A binder for this site on the HPr-rel-A system PqqD family peptide chaperone from an unclassified Methylocaldum has to reconcile several kinds of chemistry. The target's strands offer backbone hydrogen bonds, the neighbouring helices present hydrophobic side chains, and charged residues among them are costly to remove from water without a polar partner.

The target sequence is: MTLRVVTLCSAARLKISPLWQDECVVFDAASCNTYAVPKLSAQILEMLQAEKELKTSTILAGINAKGDLDEQELIRVLDITLEEFQRLGLIEIIAS

The starting binder is a 125-residue nanobody: DVQLVESGGGLVQPGGSLRLSCAASGRFFSLLPIGWFRQAPGKAREFVVAISSSGIIKDAVSLEGRFTISRDNAKNTVYLQINSLRPEDTAVYYCASRLIFSLTGDISVDDMRYWGQGTLVTVSS

Computed backbone of the complex, before any changes:
Amino acid sequence: MTLRVVTLCSAARLKISPLWQDECVVFDAASCNTYAVPKLSAQILEMLQAEKELKTSTILAGINAKGDLDEQELIRVLDITLEEFQRLGLIEIIAS
Amino acid sequence: DVQLVESGGGLVQPGGSLRLSCAASGRFFSLLPIGWFRQAPGKAREFVVAISSSGIIKDAVSLEGRFTISRDNAKNTVYLQINSLRPEDTAVYYCASRLIFSLTGDISVDDMRYWGQGTLVTVSS
Repeated sequence: MTLRVVTLCSAARLKISPLWQDECVVFDAASCNTYAVPKLSAQILEMLQAEKELKTSTILAGINAKGDLDEQELIRVLDITLEEFQRLGLIEIIAS
Repeated sequence: DVQLVESGGGLVQPGGSLRLSCAASGRFFSLLPIGWFRQAPGKAREFVVAISSSGIIKDAVSLEGRFTISRDNAKNTVYLQINSLRPEDTAVYYCASRLIFSLTGDISVDDMRYWGQGTLVTVSS
């Protein structure tokens, strides 16, 4: 896994609310866009709200804090989630 | 990985109805948003309607009223009921999914990560 540094885009102002069925709503006040995302994806955004920037290894450890999830599948989910967040302008990925 | 399998297509007369099914499977993505798209012969694939895992529905304005989407999360299956079928509804219907479902923006073919193989609906004139 290539180590990367991830940060919220400087303009992003997110409000995250839970829904049913492991789904969350993310409102971005900067763009006025609203998204439905999996709970795991919302956890990543919450971690980035709490910390200015995070290494991908730290994000992976945080979303699997109990260590009871399949790490290889979790790496795949993380990579896809970050790609989609970047495409939507919610995060930036900085090569380290 | 996520797998999507459509079923329920066939030949119908104008004014008829069909119910399409999209069965989804996969480990972490079993309750993902599901969208229906269609591609008529010689036309670009276009968005029809989508439903989030919690039941939030977004539809294409031009098709309002004839297409009803629902889901059974216990079966991880999404249904598309198509009523009052017209010849212009003839198309291959695809279900598709992605992790993030835009509630306020347009839903585009280019945004989808997972696709089914499609099911053909033919409405004879």

Numbering is sequential along each chain and follows no antibody scheme. All structures and changes in binding described here are a model's predictions, and none is measured. Each step applies several swaps to the parent sequence, meaning the best binder so far.

Step 1 combines I34V in CDR1 with L103I and T104S in CDR3, and predicted affinity falls. Binder position 34 has no lasting contact either way. I103 keeps the backbone hydrogen bond to target T34 and adds packing against target V25, while S104 still bonds to T34. Binder I100 loses its backbone hydrogen bond to target E84, but these small shifts do not clearly explain the decline.

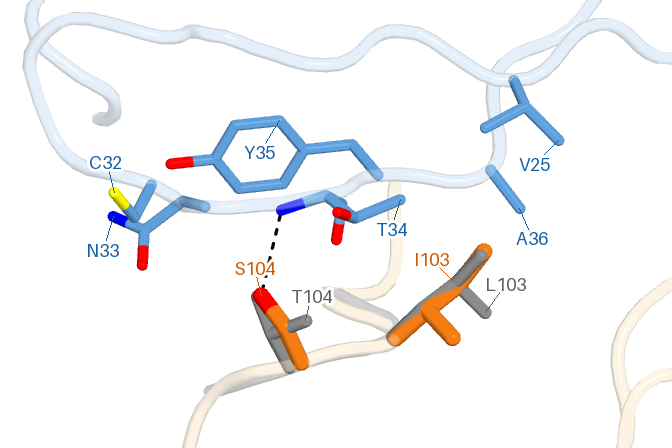
L103I and T104S beside target V25 and T34 to A36, with old side chains in gray, new ones in orange and target residues in blue. In every panel, a dashed line is a polar contact in that particular model; a bond that most other predictions lack is treated as absent in the text.

Step 2 makes S53N and S54Y in CDR2 along with T104Q, and predicted binding is far weaker. In the parent sequence, both serines hydrogen-bond to target E23 through backbone and side chain. Larger residues may crowd this arrangement, although the variant cannot be placed reliably enough to tell.

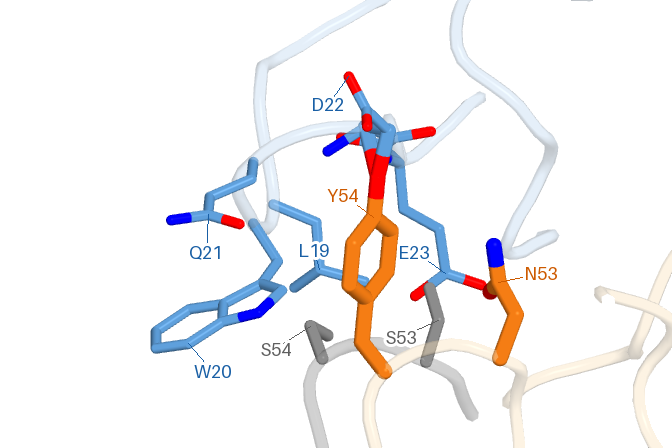
S54Y and S53N near target L19 to E23.

In step 3, S52Y, S53G, F101P and D111N score far below the parent sequence. Binder F101 ordinarily pairs its backbone with target A36, the serines hold target E23, and D111 forms a salt bridge with target R87. No dependable complex emerges. Proline lacks an amide hydrogen and could disrupt the backbone pairing, but it is only one suspect.

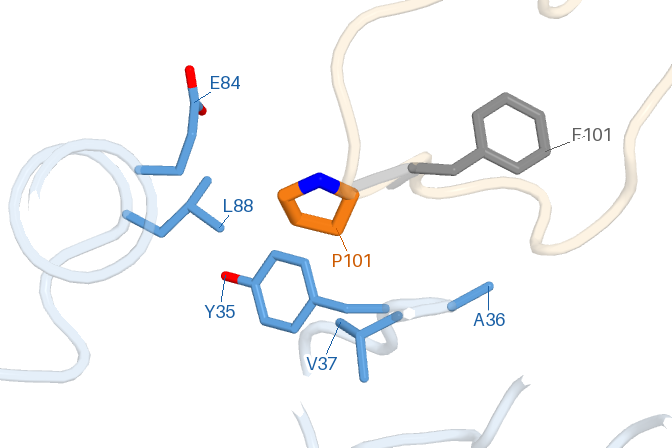
F101P with target Y35, A36 and V37.

Step 4 brings L99H, D110Q and R113F into CDR3 and is predicted to destabilize the complex greatly. Binder L99 normally lies against target P38, I80 and T81, and R113 pairs with target E83, whereas D110 only grazes target R87. The new geometry is uncertain, but a polar histidine may suit leucine's largely nonpolar surroundings poorly.

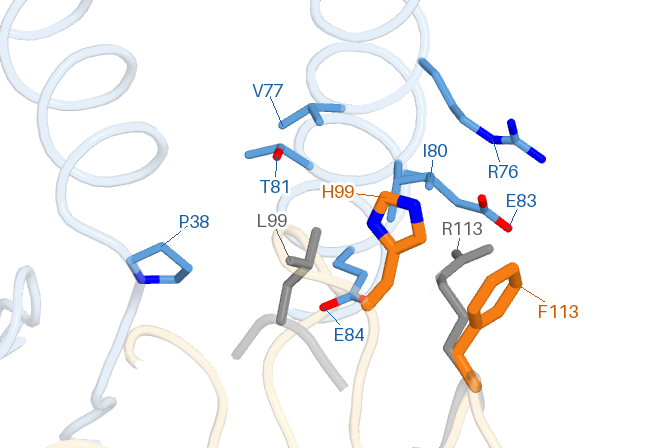
L99H and R113F, overlaid on the parent's pose, near target P38, I80, T81 and E83.

With F29Y, S53Q, S54K and Y114T in step 5, predicted affinity falls sharply. In the parent sequence, F29 of CDR1 rests on target V77 and Y114 of CDR3 skims target I80. The variant has no trustworthy placement. As in step 2, longer side chains replace the serines around target E23, so crowding is again plausible.

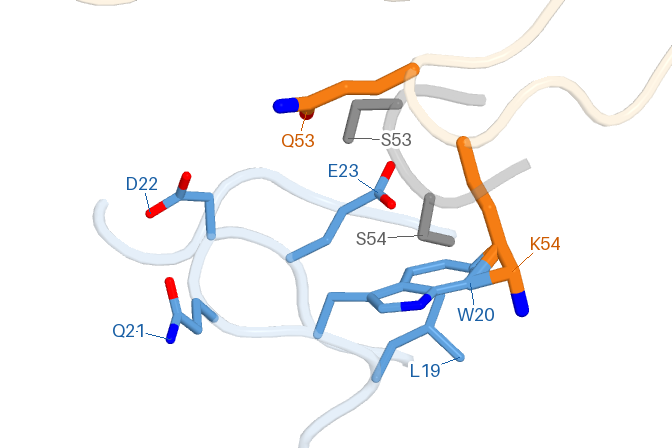
S54K and S53Q alongside target L19 to E23.

Step 6 introduces F29I, S52K, R98K and D111P, and predicted binding is much weaker. I29, K52 and P111 give up the contacts with target V77, E23 and R87, respectively, and the backbones of binder S53 and S54 also release E23. In CDR3, K98 retains the salt bridge to target E84 but sits near the like charge of R87. The cost probably accumulates across all three loops.

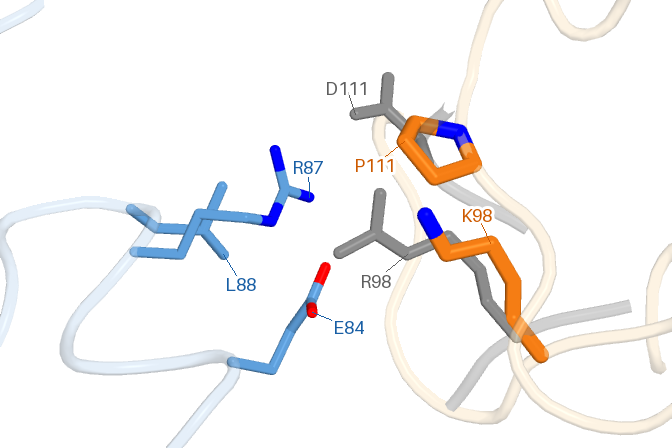
R98K and D111P with target E84, R87 and L88.

The swaps of step 7, F101M, L103T and R113H, score far below the parent sequence. Binder L103 had covered target T34, Y35 and A36, with F101 also on A36 and R113 paired with target E83. The replacements cannot be positioned with confidence, though a smaller, more polar threonine would plausibly cover the strand less well.

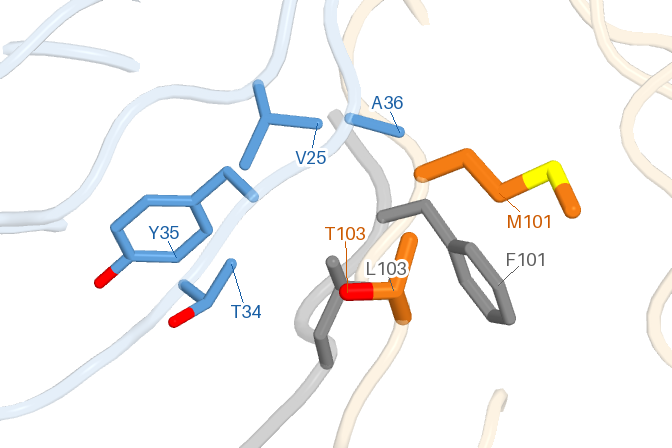
L103T and F101M by target V25 and T34 to A36.

Step 8 combines S52N, L99F, F101Y and T104F, leaving predicted affinity about unchanged. F99 keeps leucine's contacts and reaches target E84, and Y101 adds a hydrogen bond to target E23. Meanwhile, CDR2 loses much of its bonding to E23, and F104 has no hydroxyl for the backbone of target T34. Gains and losses may cancel, and the swaps are not kept.

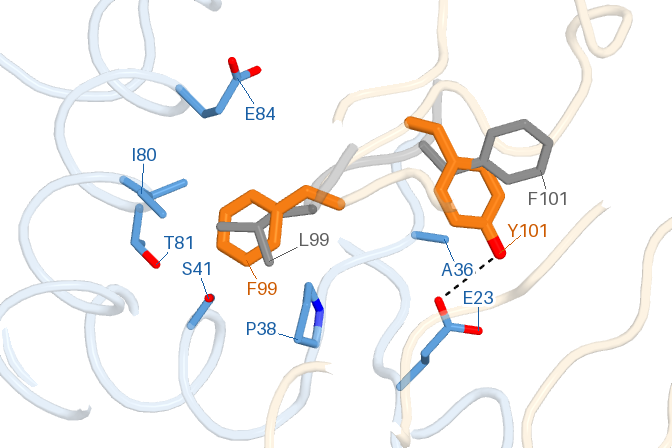
L99F and F101Y among target E23, A36, P38, I80 and E84.

In step 9, S52K, S54H and L103Q are predicted to destabilize the complex. K52 loses the bond to target E23, although H54 hydrogen-bonds to both E23 and target W20. Q103 preserves the backbone pairing with target T34 but loses leucine's packing along the strand, which suggests that pairing alone does not satisfy this position.

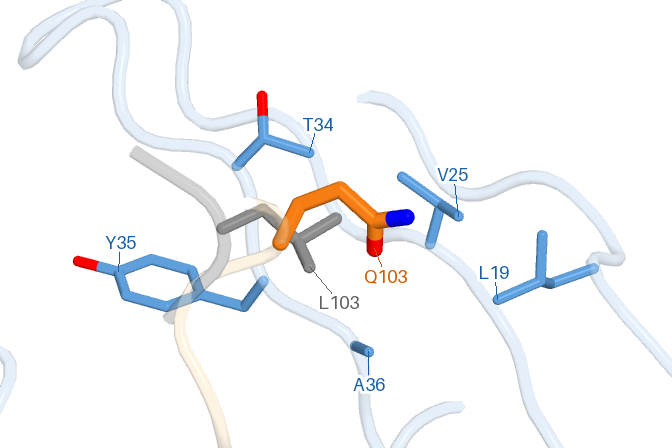
L103Q with target V25 and T34 to A36.

Step 10 makes S54D, R98F and L103N, and predicted affinity falls steeply. The parent residues contact target E23, E84 and the T34 to A36 strand, respectively, while the variant's contacts are unresolved. Aspartate could repel E23, and asparagine offers the strand little hydrophobic surface.

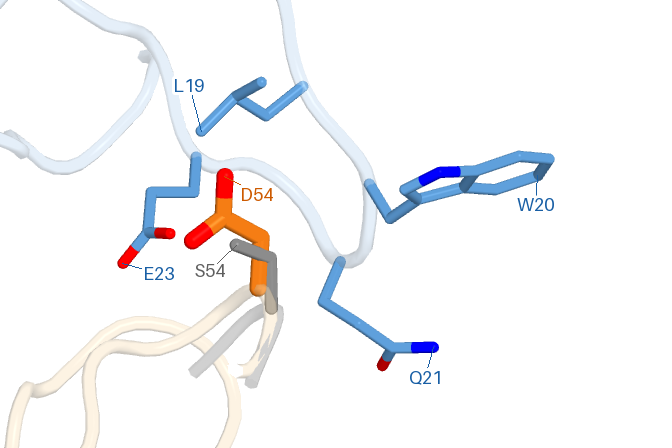
S54D, superimposed on the parent's pose, near target L19, W20 and E23.

After S54R, D110Y, R113E and Y114D in step 11, predicted binding is far weaker. No reliable binding mode is found. Reversing the charge at binder position 113 would turn a salt bridge with target E83 into repulsion, and arginine, though complementary to target E23, may be too large to stand in for S54.

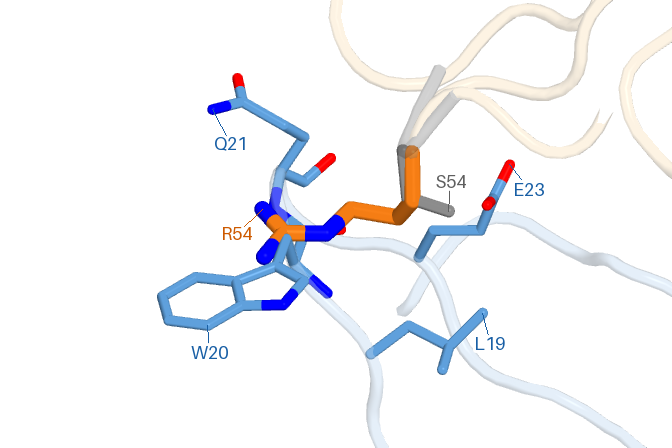
S54R, laid onto the parent's pose, beside target L19, W20 and E23.

Step 12 joins F29H, S53D and F101A, and the variant scores far below the parent sequence. Its placement is doubtful, so only the old contacts offer clues. D53 would put a negative charge where serine bonds to target E23, while the other swaps remove phenyl rings from target V77 and A36.

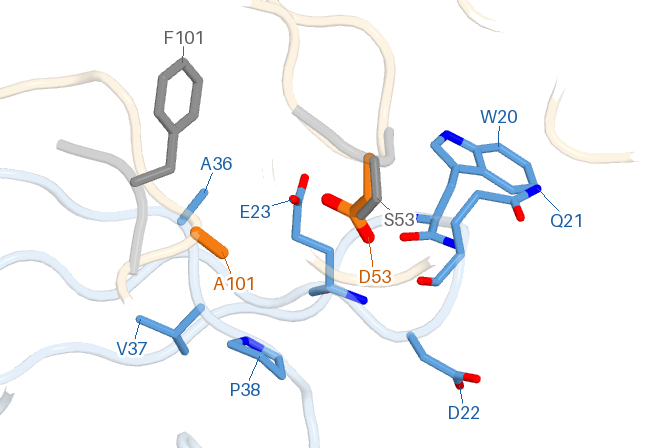
F101A and S53D, overlaid on the parent's pose, with target D22, E23 and A36.

In step 13, L99T, I100P, F101K and T104I are predicted to destabilize the complex severely. Binder I100 normally nestles among target Y35, V37, E84, F85 and L88, where strand meets helix. Proline there, flanked by newly polar residues, probably disturbs both packing and loop shape, although the model settles on no convincing arrangement.

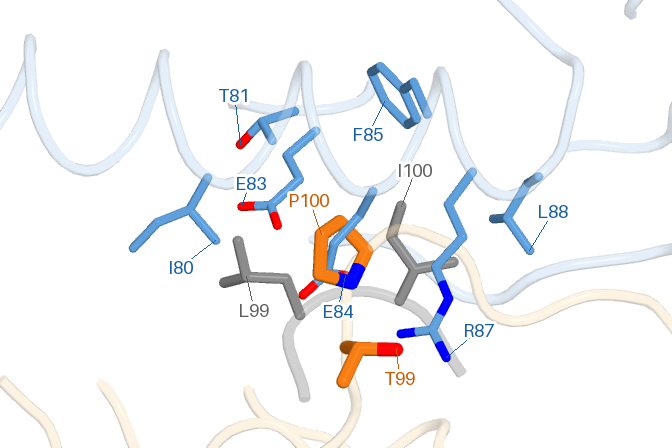
I100P and L99T, set onto the parent's pose, near target I80, T81, E84, F85 and L88.

Step 14 introduces L31P, R98Q, F101W and L103S, with a large fall in predicted affinity. In the parent sequence, L31 of CDR1 merely brushes target Q21, whereas the others engage target E84 and the T34 to A36 strand. The new contacts are uncertain, but serine is another polar replacement at 103 that could forfeit strand packing.

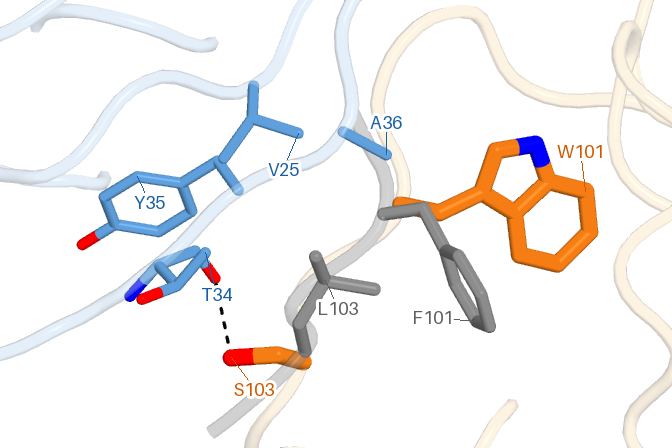
L103S and F101W beside target V25 and T34 to A36.

Step 15 combines F28L, L103I and D110E, and predicted affinity rises. In CDR1, L28 stays against target L69 and V77 but leaves E73. I103 preserves leucine's strand contacts, and E110 remains marginal to target R87. Binder R27 gains a hydrogen bond to the backbone of target D68, and T104 gains backbone pairing with target T34. These bonds may help, but no single swap can take credit, and L103I also appeared in the unfavorable step 1. All three swaps enter the parent sequence.

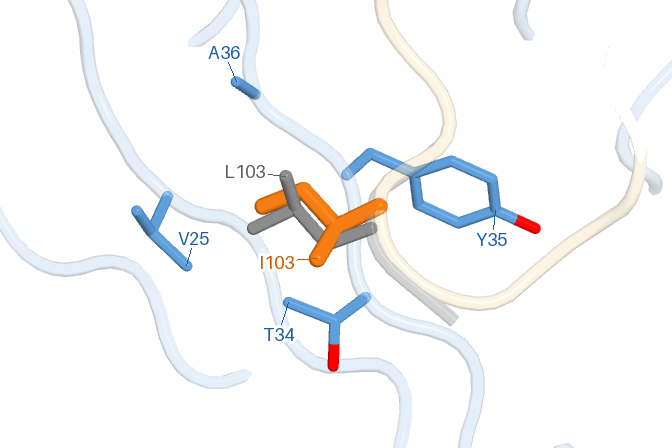
L103I with target V25, T34, Y35 and A36.

Step 16 makes S53A, R98S, F101M and T104N, and predicted binding is stronger than for the updated parent. N104 hydrogen-bonds to the target backbone at C32 as well as T34 and lies against target N33, while binder S102 and I103 pick up packing with target Y35 and V25. A53 loses its hydroxyl but keeps the backbone bond to target E23, and M101 keeps its backbone pairing with target A36. The broader hold on the strands may outweigh the loss of R98's salt bridge to target E84. All four swaps are carried forward.

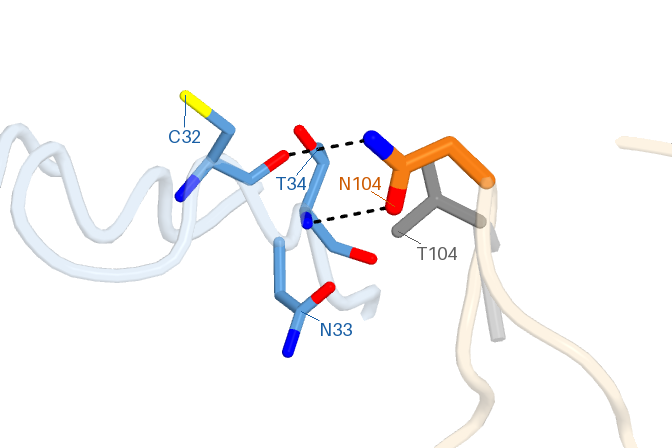
T104N next to target C32, N33 and T34.

In step 17, P33S, S108R and R113Y score about level with the parent sequence. Binder positions 33 in CDR1 and 108 in CDR3 have no persistent target contact before or after. Y113 stays against target I80 and trades salt bridges with target E83 and E84 for packing and a hydrogen bond with E83, apparently a fair exchange. The parent is retained.

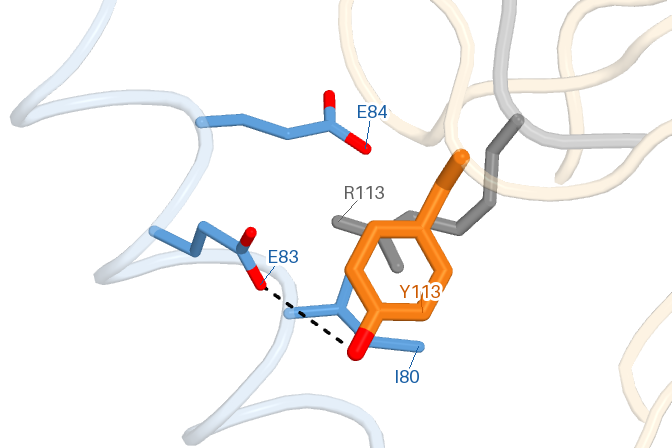
R113Y with target I80, E83 and E84.

Step 18 applies F29L, S102T, E110D and D111N, and predicted affinity holds roughly steady. L29 touches the same target residues that F29 now does, L40, E73, L74 and V77, and T102 stays on target Y35. Position 110 remains peripheral, and N111 gives up the salt bridge to target R87, suggesting that this pair is dispensable here. These swaps are not adopted.

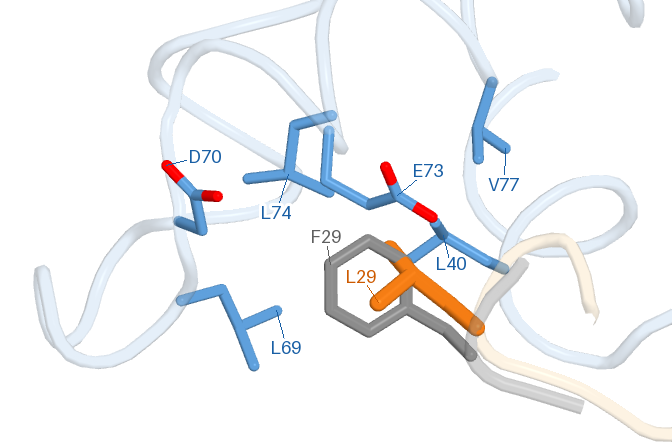
F29L among target L40, E73, L74 and V77.

The best design overall comes from step 16 and carries F28L, S53A, R98S, F101M, L103I, T104N and D110E. Its interface is modelled with confidence, and its predicted binding is far stronger than that of the starting nanobody.

Its sequence is: DVQLVESGGGLVQPGGSLRLSCAASGRLFSLLPIGWFRQAPGKAREFVVAISASGIIKDAVSLEGRFTISRDNAKNTVYLQINSLRPEDTAVYYCASSLIMSINGDISVEDMRYWGQGTLVTVSS

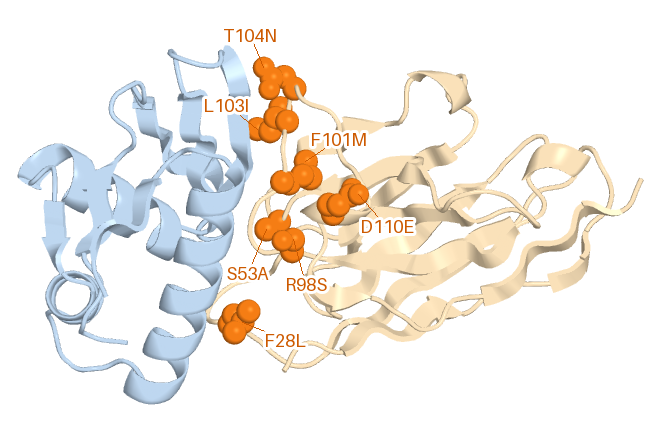
The whole final complex, with the target in pale blue, the binder in pale orange and side chains that differ from the start as orange spheres.

The predictions favor a CDR3 that pairs with the target strand while covering the hydrophobic surface beside it, though the grouped swaps make each positional preference an inference. The backbones of binder positions 101 and 103 bond to target A36 and T34, and asparagine at 104 extends the bonding to target C32. Position 103 suits leucine or isoleucine, 99 accepts leucine or phenylalanine, and I100 sits between strand and helix. Position 101 can carry methionine, phenylalanine or tyrosine.

Elsewhere, the predictions favor hydrophobic residues at binder positions 28 and 29 against target V77, and small residues at 52 to 54 that let CDR2 hydrogen-bond to target E23. The salt bridges from binder positions 98, 111 and 113 appear more negotiable, since each disappears in a variant that scores level with or above its parent. The changes to avoid, judging by the combinations predicted to bind more weakly, are polar residues at 99 or 103, proline at 100 or 101, and bulky or charged side chains at 53 and 54.